# A nanobody against 7,8-dihydroneopterin aldolase

The surface this nanobody covers on Prochlorococcus 7,8-dihydroneopterin aldolase spans an acidic helix, strands bearing tryptophan and leucine, and neighbouring loops. All structures and binding effects described here are computed predictions rather than measurements.

Target sequence: METFLKIENIKLWARVGVLDEERELGQLFILDIFLWTDFENCTVNDDIKKTVDYSKLVQILKDQSKKIYCFTIEKYSNSILEIIDKEFKLSKIKIILTKCNPPITGFDGKVSIERILENN

Starting nanobody: EVQLVESGGGLVQPGGSLTLSCAASGFPVDRAIMAWYRQAPGKKRELVAGITYDDLTYYMDSVKGRFTISRDNAKNSVYLQMNSLRAEDTAVYYCAAYTYVSGGRRQYWGQGTLVTVSS

Structure prediction before any mutation:
Amino acid sequence: METFLKIENIKLWARVGVLDEERELGQLFILDIFLWTDFENCTVNDDIKKTVDYSKLVQILKDQSKKIYCFTIEKYSNSILEIIDKEFKLSKIKIILTKCNPPITGFDGKVSIERILENN
Amino acid sequence: EVQLVESGGGLVQPGGSLTLSCAASGFPVDRAIMAWYRQAPGKKRELVAGITYDDLTYYMDSVKGRFTISRDNAKNSVYLQMNSLRAEDTAVYYCAAYTYVSGGRRQYWGQGTLVTVSS
Repeated sequence: METFLKIENIKLWARVGVLDEERELGQLFILDIFLWTDFENCTVNDDIKKTVDYSKLVQILKDQSKKIYCFTIEKYSNSILEIIDKEFKLSKIKIILTKCNPPITGFDGKVSIERILENN
Repeated sequence: EVQLVESGGGLVQPGGSLTLSCAASGFPVDRAIMAWYRQAPGKKRELVAGITYDDLTYYMDSVKGRFTISRDNAKNSVYLQMNSLRAEDTAVYYCAAYTYVSGGRRQYWGQGTLVTVSS
């Protein structure tokens, strides 16, 4: 049985994309995060220092979205993973990063990248 | 020809309200990403709020809960309802669009409307 903390629907306006307009005006991304934590320590000791401070994480990721400037969703997603890995020592991290309005003519869908980082 | 025309700016006291309007021509607003930006004197232009094709909304942290972006497809217009205004909201507000036109996706900007929040 696997237990994870889920942080869903983080709205990020970021200047990421191959087109100049995407990097100049920016666009909406949705981020979902899945964190595998030591659930037993928080359950037994109720120790706030031993749990993930998801309020801090969300703020860090919002701040990063204002600064990121790159061509690819892959690079943006990797930068997000690096932040999460730096802030928390977790065994497993999963993210889903969605470009809500990809600039594809005649396409009203979304483009998403799913990234998984496992620390052994 | 694509145009974005802002209106509704003015002088208002702290705690007051204003509604900014952006009338669009040359493209349908329900096929565009629409946004409001602002620029205070000596500051960089910053995103205030955005609305996607499918009505997902985004707000900068300092305006969240006070400002509301909305779209009226029948009037081909976008609005920014600004409540509980503060001195730091003083800026020129710009309507922006990211939409498809002949030859591809393009960005467009209005001329801006001044909002002054002062006692």

Numbering is sequential along each chain rather than by an antibody scheme. Each variant makes one change to the running best, initially the starting nanobody.

## CDR2 and the base of CDR3

True or false: would Asp54Trp boost affinity for the target? False; predicted affinity falls sharply. Asp54 in CDR2 forms a salt bridge with target Lys110, whereas the variant has no reliable bound arrangement. Losing the charge, adding a bulky ring, or both could be responsible.

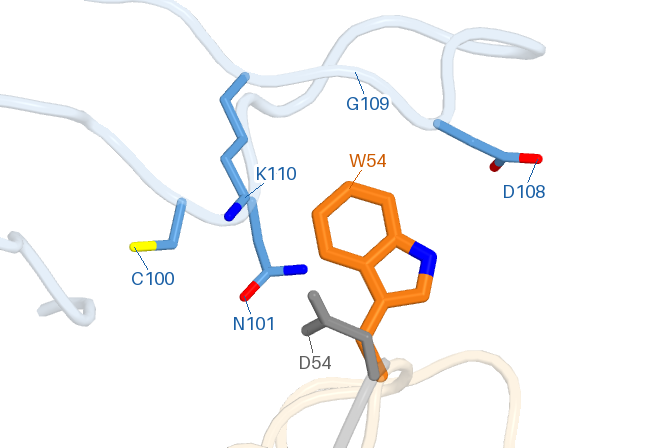
Asp54Trp near target Asn101 and Lys110, with the old side chain gray, the new one orange and target residues blue. Dashes in these pictures mark polar contacts in a single prediction; the discussion ignores those that don't recur across predictions.

Which binds more strongly, Ala96Tyr or the running best? The running best, by a wide predicted margin. Ala96, at the base of CDR3, only grazes target Leu25, and the tyrosine variant cannot be placed with confidence. There may be too little room for a ring.

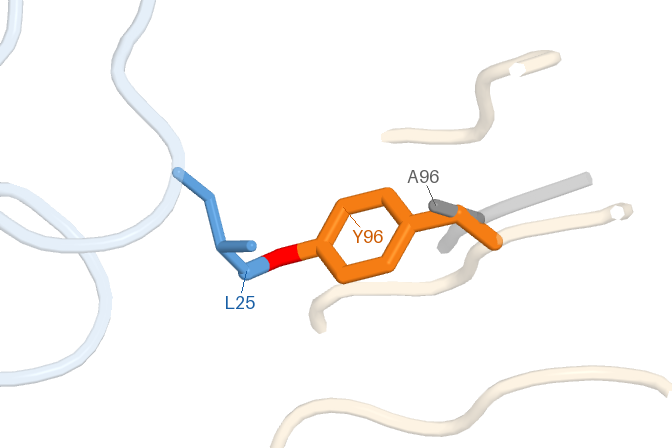
Ala96Tyr beside target Leu25.

What does Tyr58Gln do to binding? It greatly reduces modelled binding. Tyr58 in CDR2 lies against target Lys11, Leu12, Trp13 and Leu28, while glutamine leaves the binding mode uncertain. A flexible polar amide is probably a poor cover for this largely nonpolar patch.

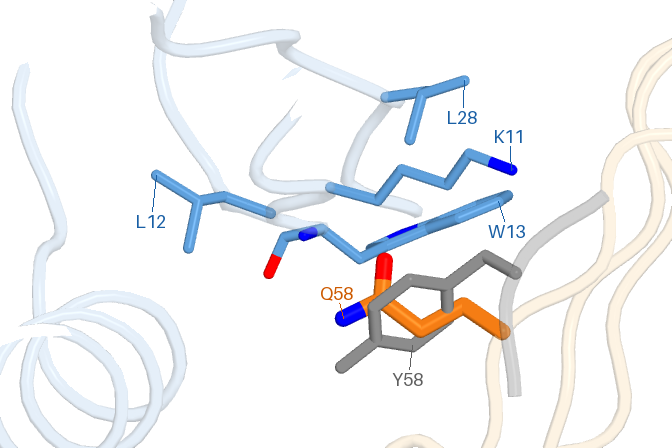
Tyr58Gln with target Lys11, Leu12, Trp13 and Leu28.

## CDR3 between loop and helix

Up, down or flat: where does Tyr100Gly send binding? Flat, in the prediction. The binder's Tyr100 hydrogen-bonds to the backbone of target Ile104, and glycine keeps no lasting contact. That bond apparently adds little overall, perhaps because water can satisfy the same groups.

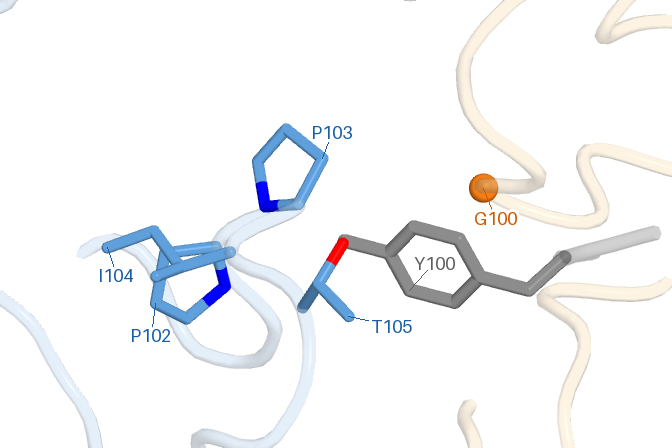
Tyr100Gly beside target Pro103, Ile104 and Thr105.

Is it true that Tyr98Met raises affinity? Yes, computed affinity rises, and this variant becomes the running best. Both side chains rest against Glu21, Glu22 and Leu25 of the target helix, so the contacts alone do not explain the gain. Flexible methionine may settle there more comfortably than a rigid ring.

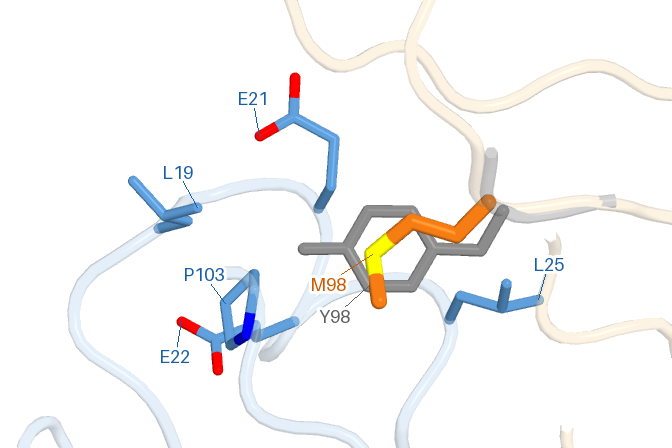
Tyr98Met with target Glu21, Glu22 and Leu25.

How does Gln107Lys rank against the running best, which now carries Met98? They look equivalent in predicted binding. The binder's Gln107 touches target Glu21 and hydrogen-bonds to Glu24; lysine touches both and forms a salt bridge with Glu24. The new charge pair seems worth no more than the bond it replaces.

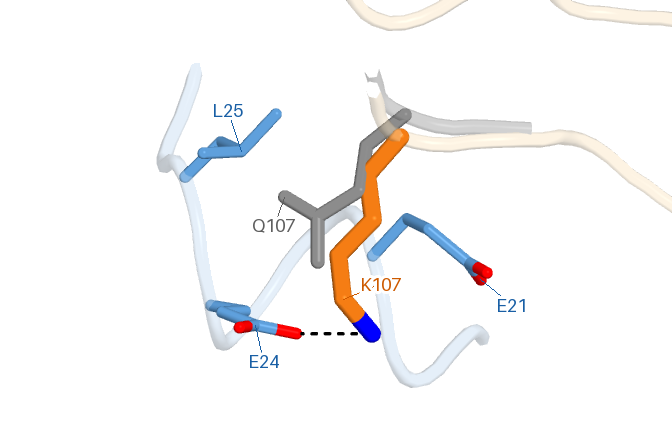
Gln107Lys beside target Glu21 and Glu24.

## The strands and their neighbouring loop

What is the consequence of Tyr58Phe? Modelled binding is unaltered. Phenylalanine keeps the contacts with target Lys11, Leu12, Trp13 and Leu28, suggesting that tyrosine's hydroxyl is dispensable. A tie is not carried forward, so Tyr58 stays.

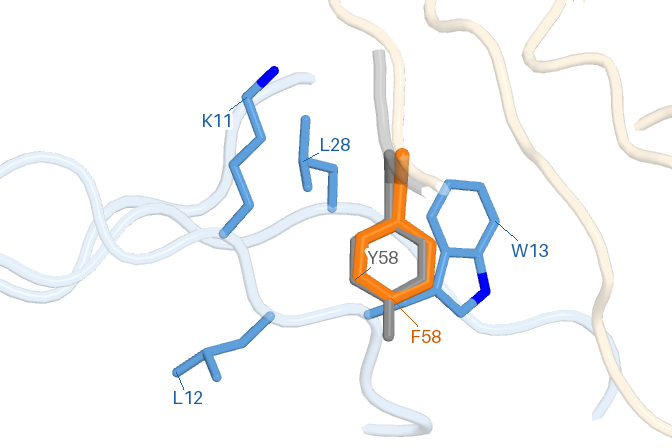
Tyr58Phe with target Lys11, Leu12, Trp13 and Leu28.

Does binding go up, go down or stay flat with Tyr100His? It is expected to stay flat. In the running best, Tyr100 now leans on target Pro103, and histidine does likewise. The binder's Tyr53 also gains a backbone hydrogen bond to target Asn101, without evident benefit.

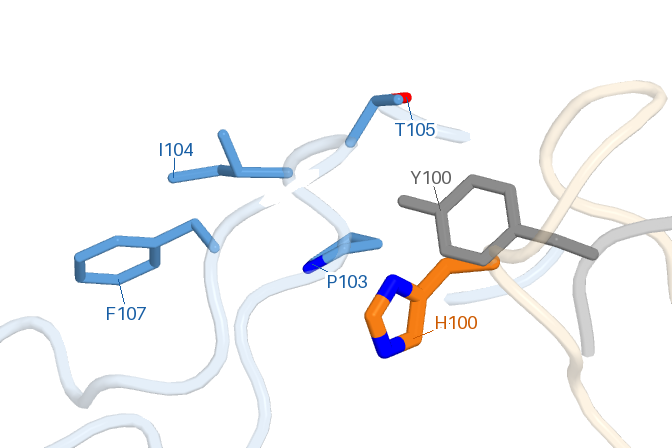
Tyr100His near target Pro103, Ile104 and Thr105.

True or false: does Ile33Met strengthen binding? False; predicted affinity stays level. This CDR1 position keeps its contact with target Trp13 and trades Asn101 for Leu25. Elsewhere, the backbone of binder Tyr53 hydrogen-bonds to target Asn101 and binder Tyr100 reaches target Thr105, but the shifts appear to balance out.

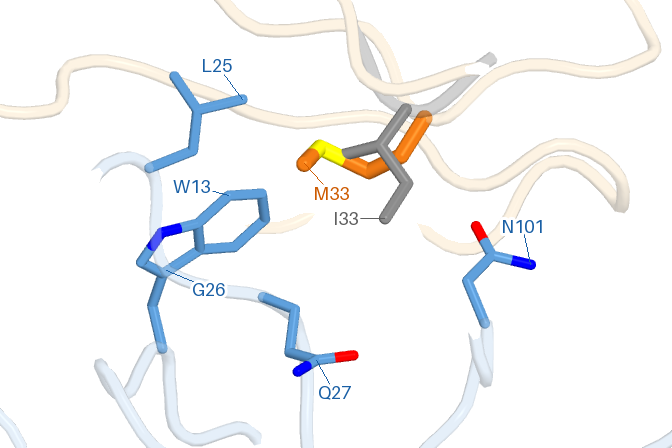
Ile33Met among target Trp13, Leu25 and Asn101.

Which holds the target more tightly, Leu56Phe or the running best? The running best is predicted to bind far more strongly. Leu56 in CDR2 nestles against target Leu28 and Cys100. Phenylalanine keeps Leu28 but leaves Cys100 for Lys11 and Ile30, and the backbone hydrogen bond from binder Thr57 to target Lys11 disappears. The larger ring plausibly pushes the adjacent backbone out of position.

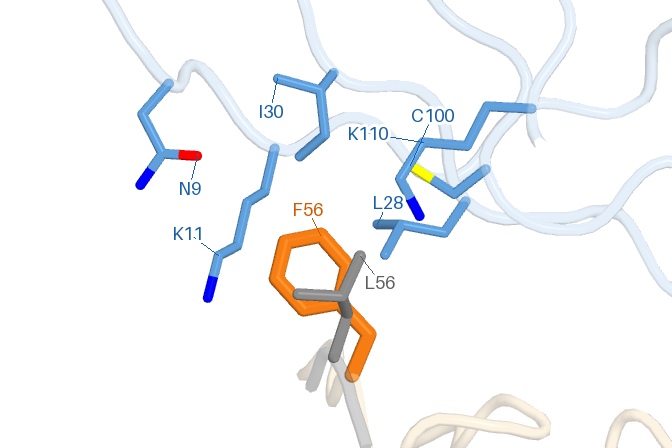
Leu56Phe with target Lys11, Leu28, Ile30 and Cys100.

How would you sum up the effect of Tyr58His? Computed binding is reduced. Histidine still meets target Lys11 and Trp13 but loses Leu12 and Leu28, while binder Leu56 slips off target Cys100. The smaller, more polar ring seems less able to cover the leucines.

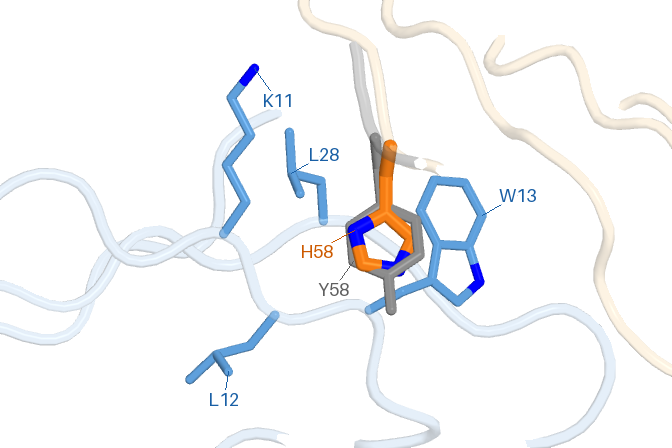
Tyr58His with target Lys11, Leu12, Trp13 and Leu28.

## The helix and the strand patch

Up, down or flat for Gln107His? Predicted binding is flat. Histidine gives up the hydrogen bond to target Glu24 and lies against Glu21, Glu24 and Leu25, apparently an even exchange.

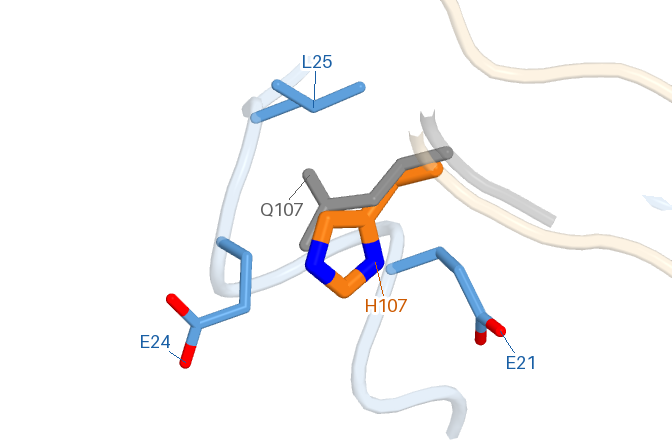
Gln107His beside target Glu21, Glu24 and Leu25.

Is it true that Tyr58Ile improves affinity? No, modelled affinity drops. Isoleucine still touches target Lys11, Leu12, Trp13 and Leu28, and binder Tyr37 even gains a hydrogen bond to Trp13. The contacts do not account for the loss, but a branched chain probably covers those partners less fully than a broad, flat ring.

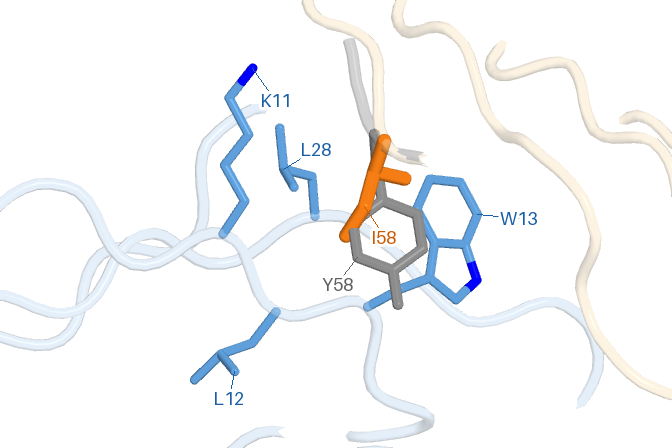
Tyr58Ile with target Lys11, Leu12, Trp13 and Leu28.

Between Gln107Val and the running best, which binds more strongly? The variant is predicted to be stronger, and it is carried forward. Valine sits against target Glu21, Glu24 and Leu25. Glutamine's hydrogen bond to Glu24 goes, but binder Trp109 forms one instead, while binder Tyr100 leaves target Pro103. Histidine reaches the same helix residues without a gain, so valine's compact shape or the new Trp109 bond may make the difference.

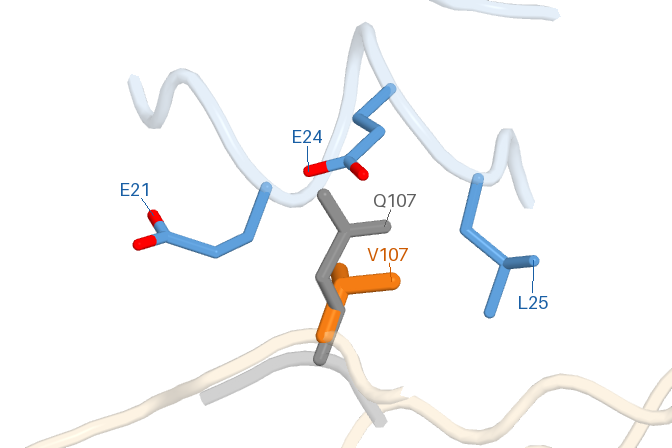
Gln107Val beside target Glu21, Glu24 and Leu25.

## Across CDR3 and CDR1

What does Arg105Trp do to a binder carrying Met98 and Val107? It enhances predicted binding and joins the running best. Arginine contacts only target Pro103, whereas tryptophan spreads over Leu19, Pro103 and Ile104 and hydrogen-bonds to the Pro103 backbone. An indole likely suits these loops because it combines a wide nonpolar face with a hydrogen-bond donor.

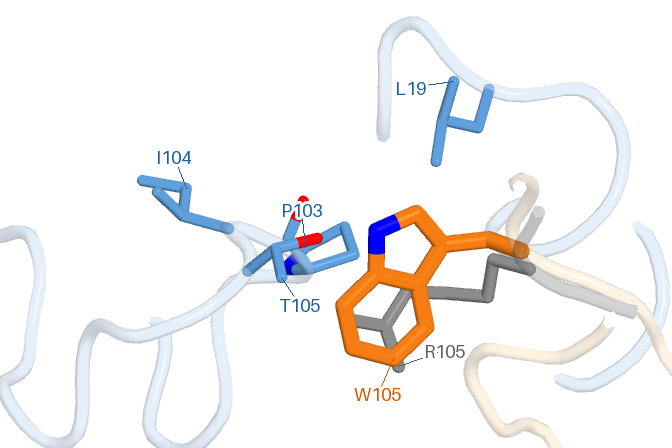
Arg105Trp with target Leu19, Pro103 and Ile104.

Does Ile33Gln move binding up, down or neither? Neither, as modelled. Glutamine retains target Trp13, exchanges Asn101 for Gln27 and hydrogen-bonds to the Gly26 backbone. Together with methionine, it suggests a tolerant position, though every residue tried here keeps touching Trp13.

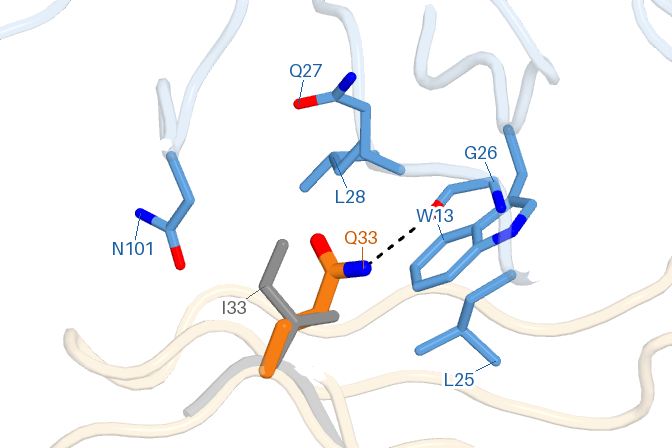
Ile33Gln among target Trp13, Gly26, Gln27 and Asn101.

True or false: would Arg106Tyr increase affinity? False; computed affinity holds steady. Both side chains merely brush target Glu21, which probably leaves their chemistry little influence.

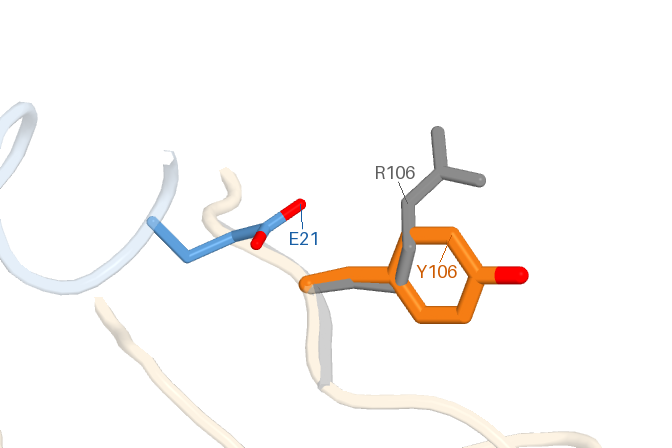
Arg106Tyr near target Glu21.

## The whole interface

The best design overall is Tyr98Met/Arg105Trp/Gln107Val. Its interface is confidently modelled, and it is predicted to bind far better than the start.

Final sequence: EVQLVESGGGLVQPGGSLTLSCAASGFPVDRAIMAWYRQAPGKKRELVAGITYDDLTYYMDSVKGRFTISRDNAKNSVYLQMNSLRAEDTAVYYCAAMTYVSGGWRVYWGQGTLVTVSS

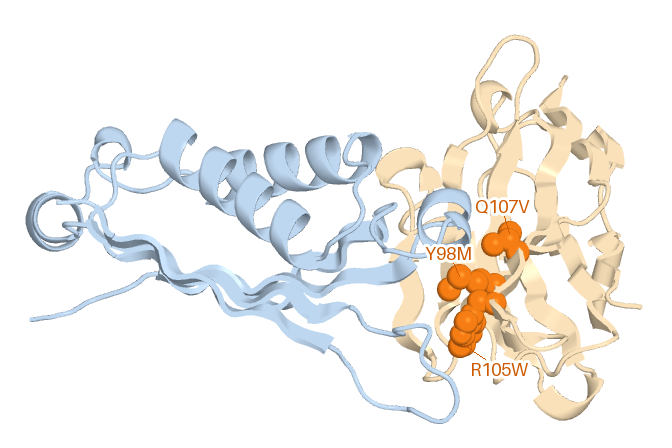
The final complex, with the target pale blue, the binder pale orange and the side chains of Tyr98Met/Arg105Trp/Gln107Val as orange spheres.

So what does this target want from a binder? In CDR2, the predictions favor Asp54 opposite target Lys110, Leu56 against target Leu28 and Cys100, and tyrosine or phenylalanine at 58 over the patch around target Trp13. In CDR3, they favor nonpolar Met98 and Val107 along the target helix, despite its acidity, and Trp105 across target Leu19, Pro103 and Ile104. Binder positions 33, 100 and 106 tolerate the changes tried but gain nothing from them.

The predictions argue against bulky aromatic rings at binder positions 54, 56 and 96, and against replacing the ring at 58 with glutamine, histidine or isoleucine. On this surface, they seem to reward a close fit more than an added charge pair or hydrogen bond alone.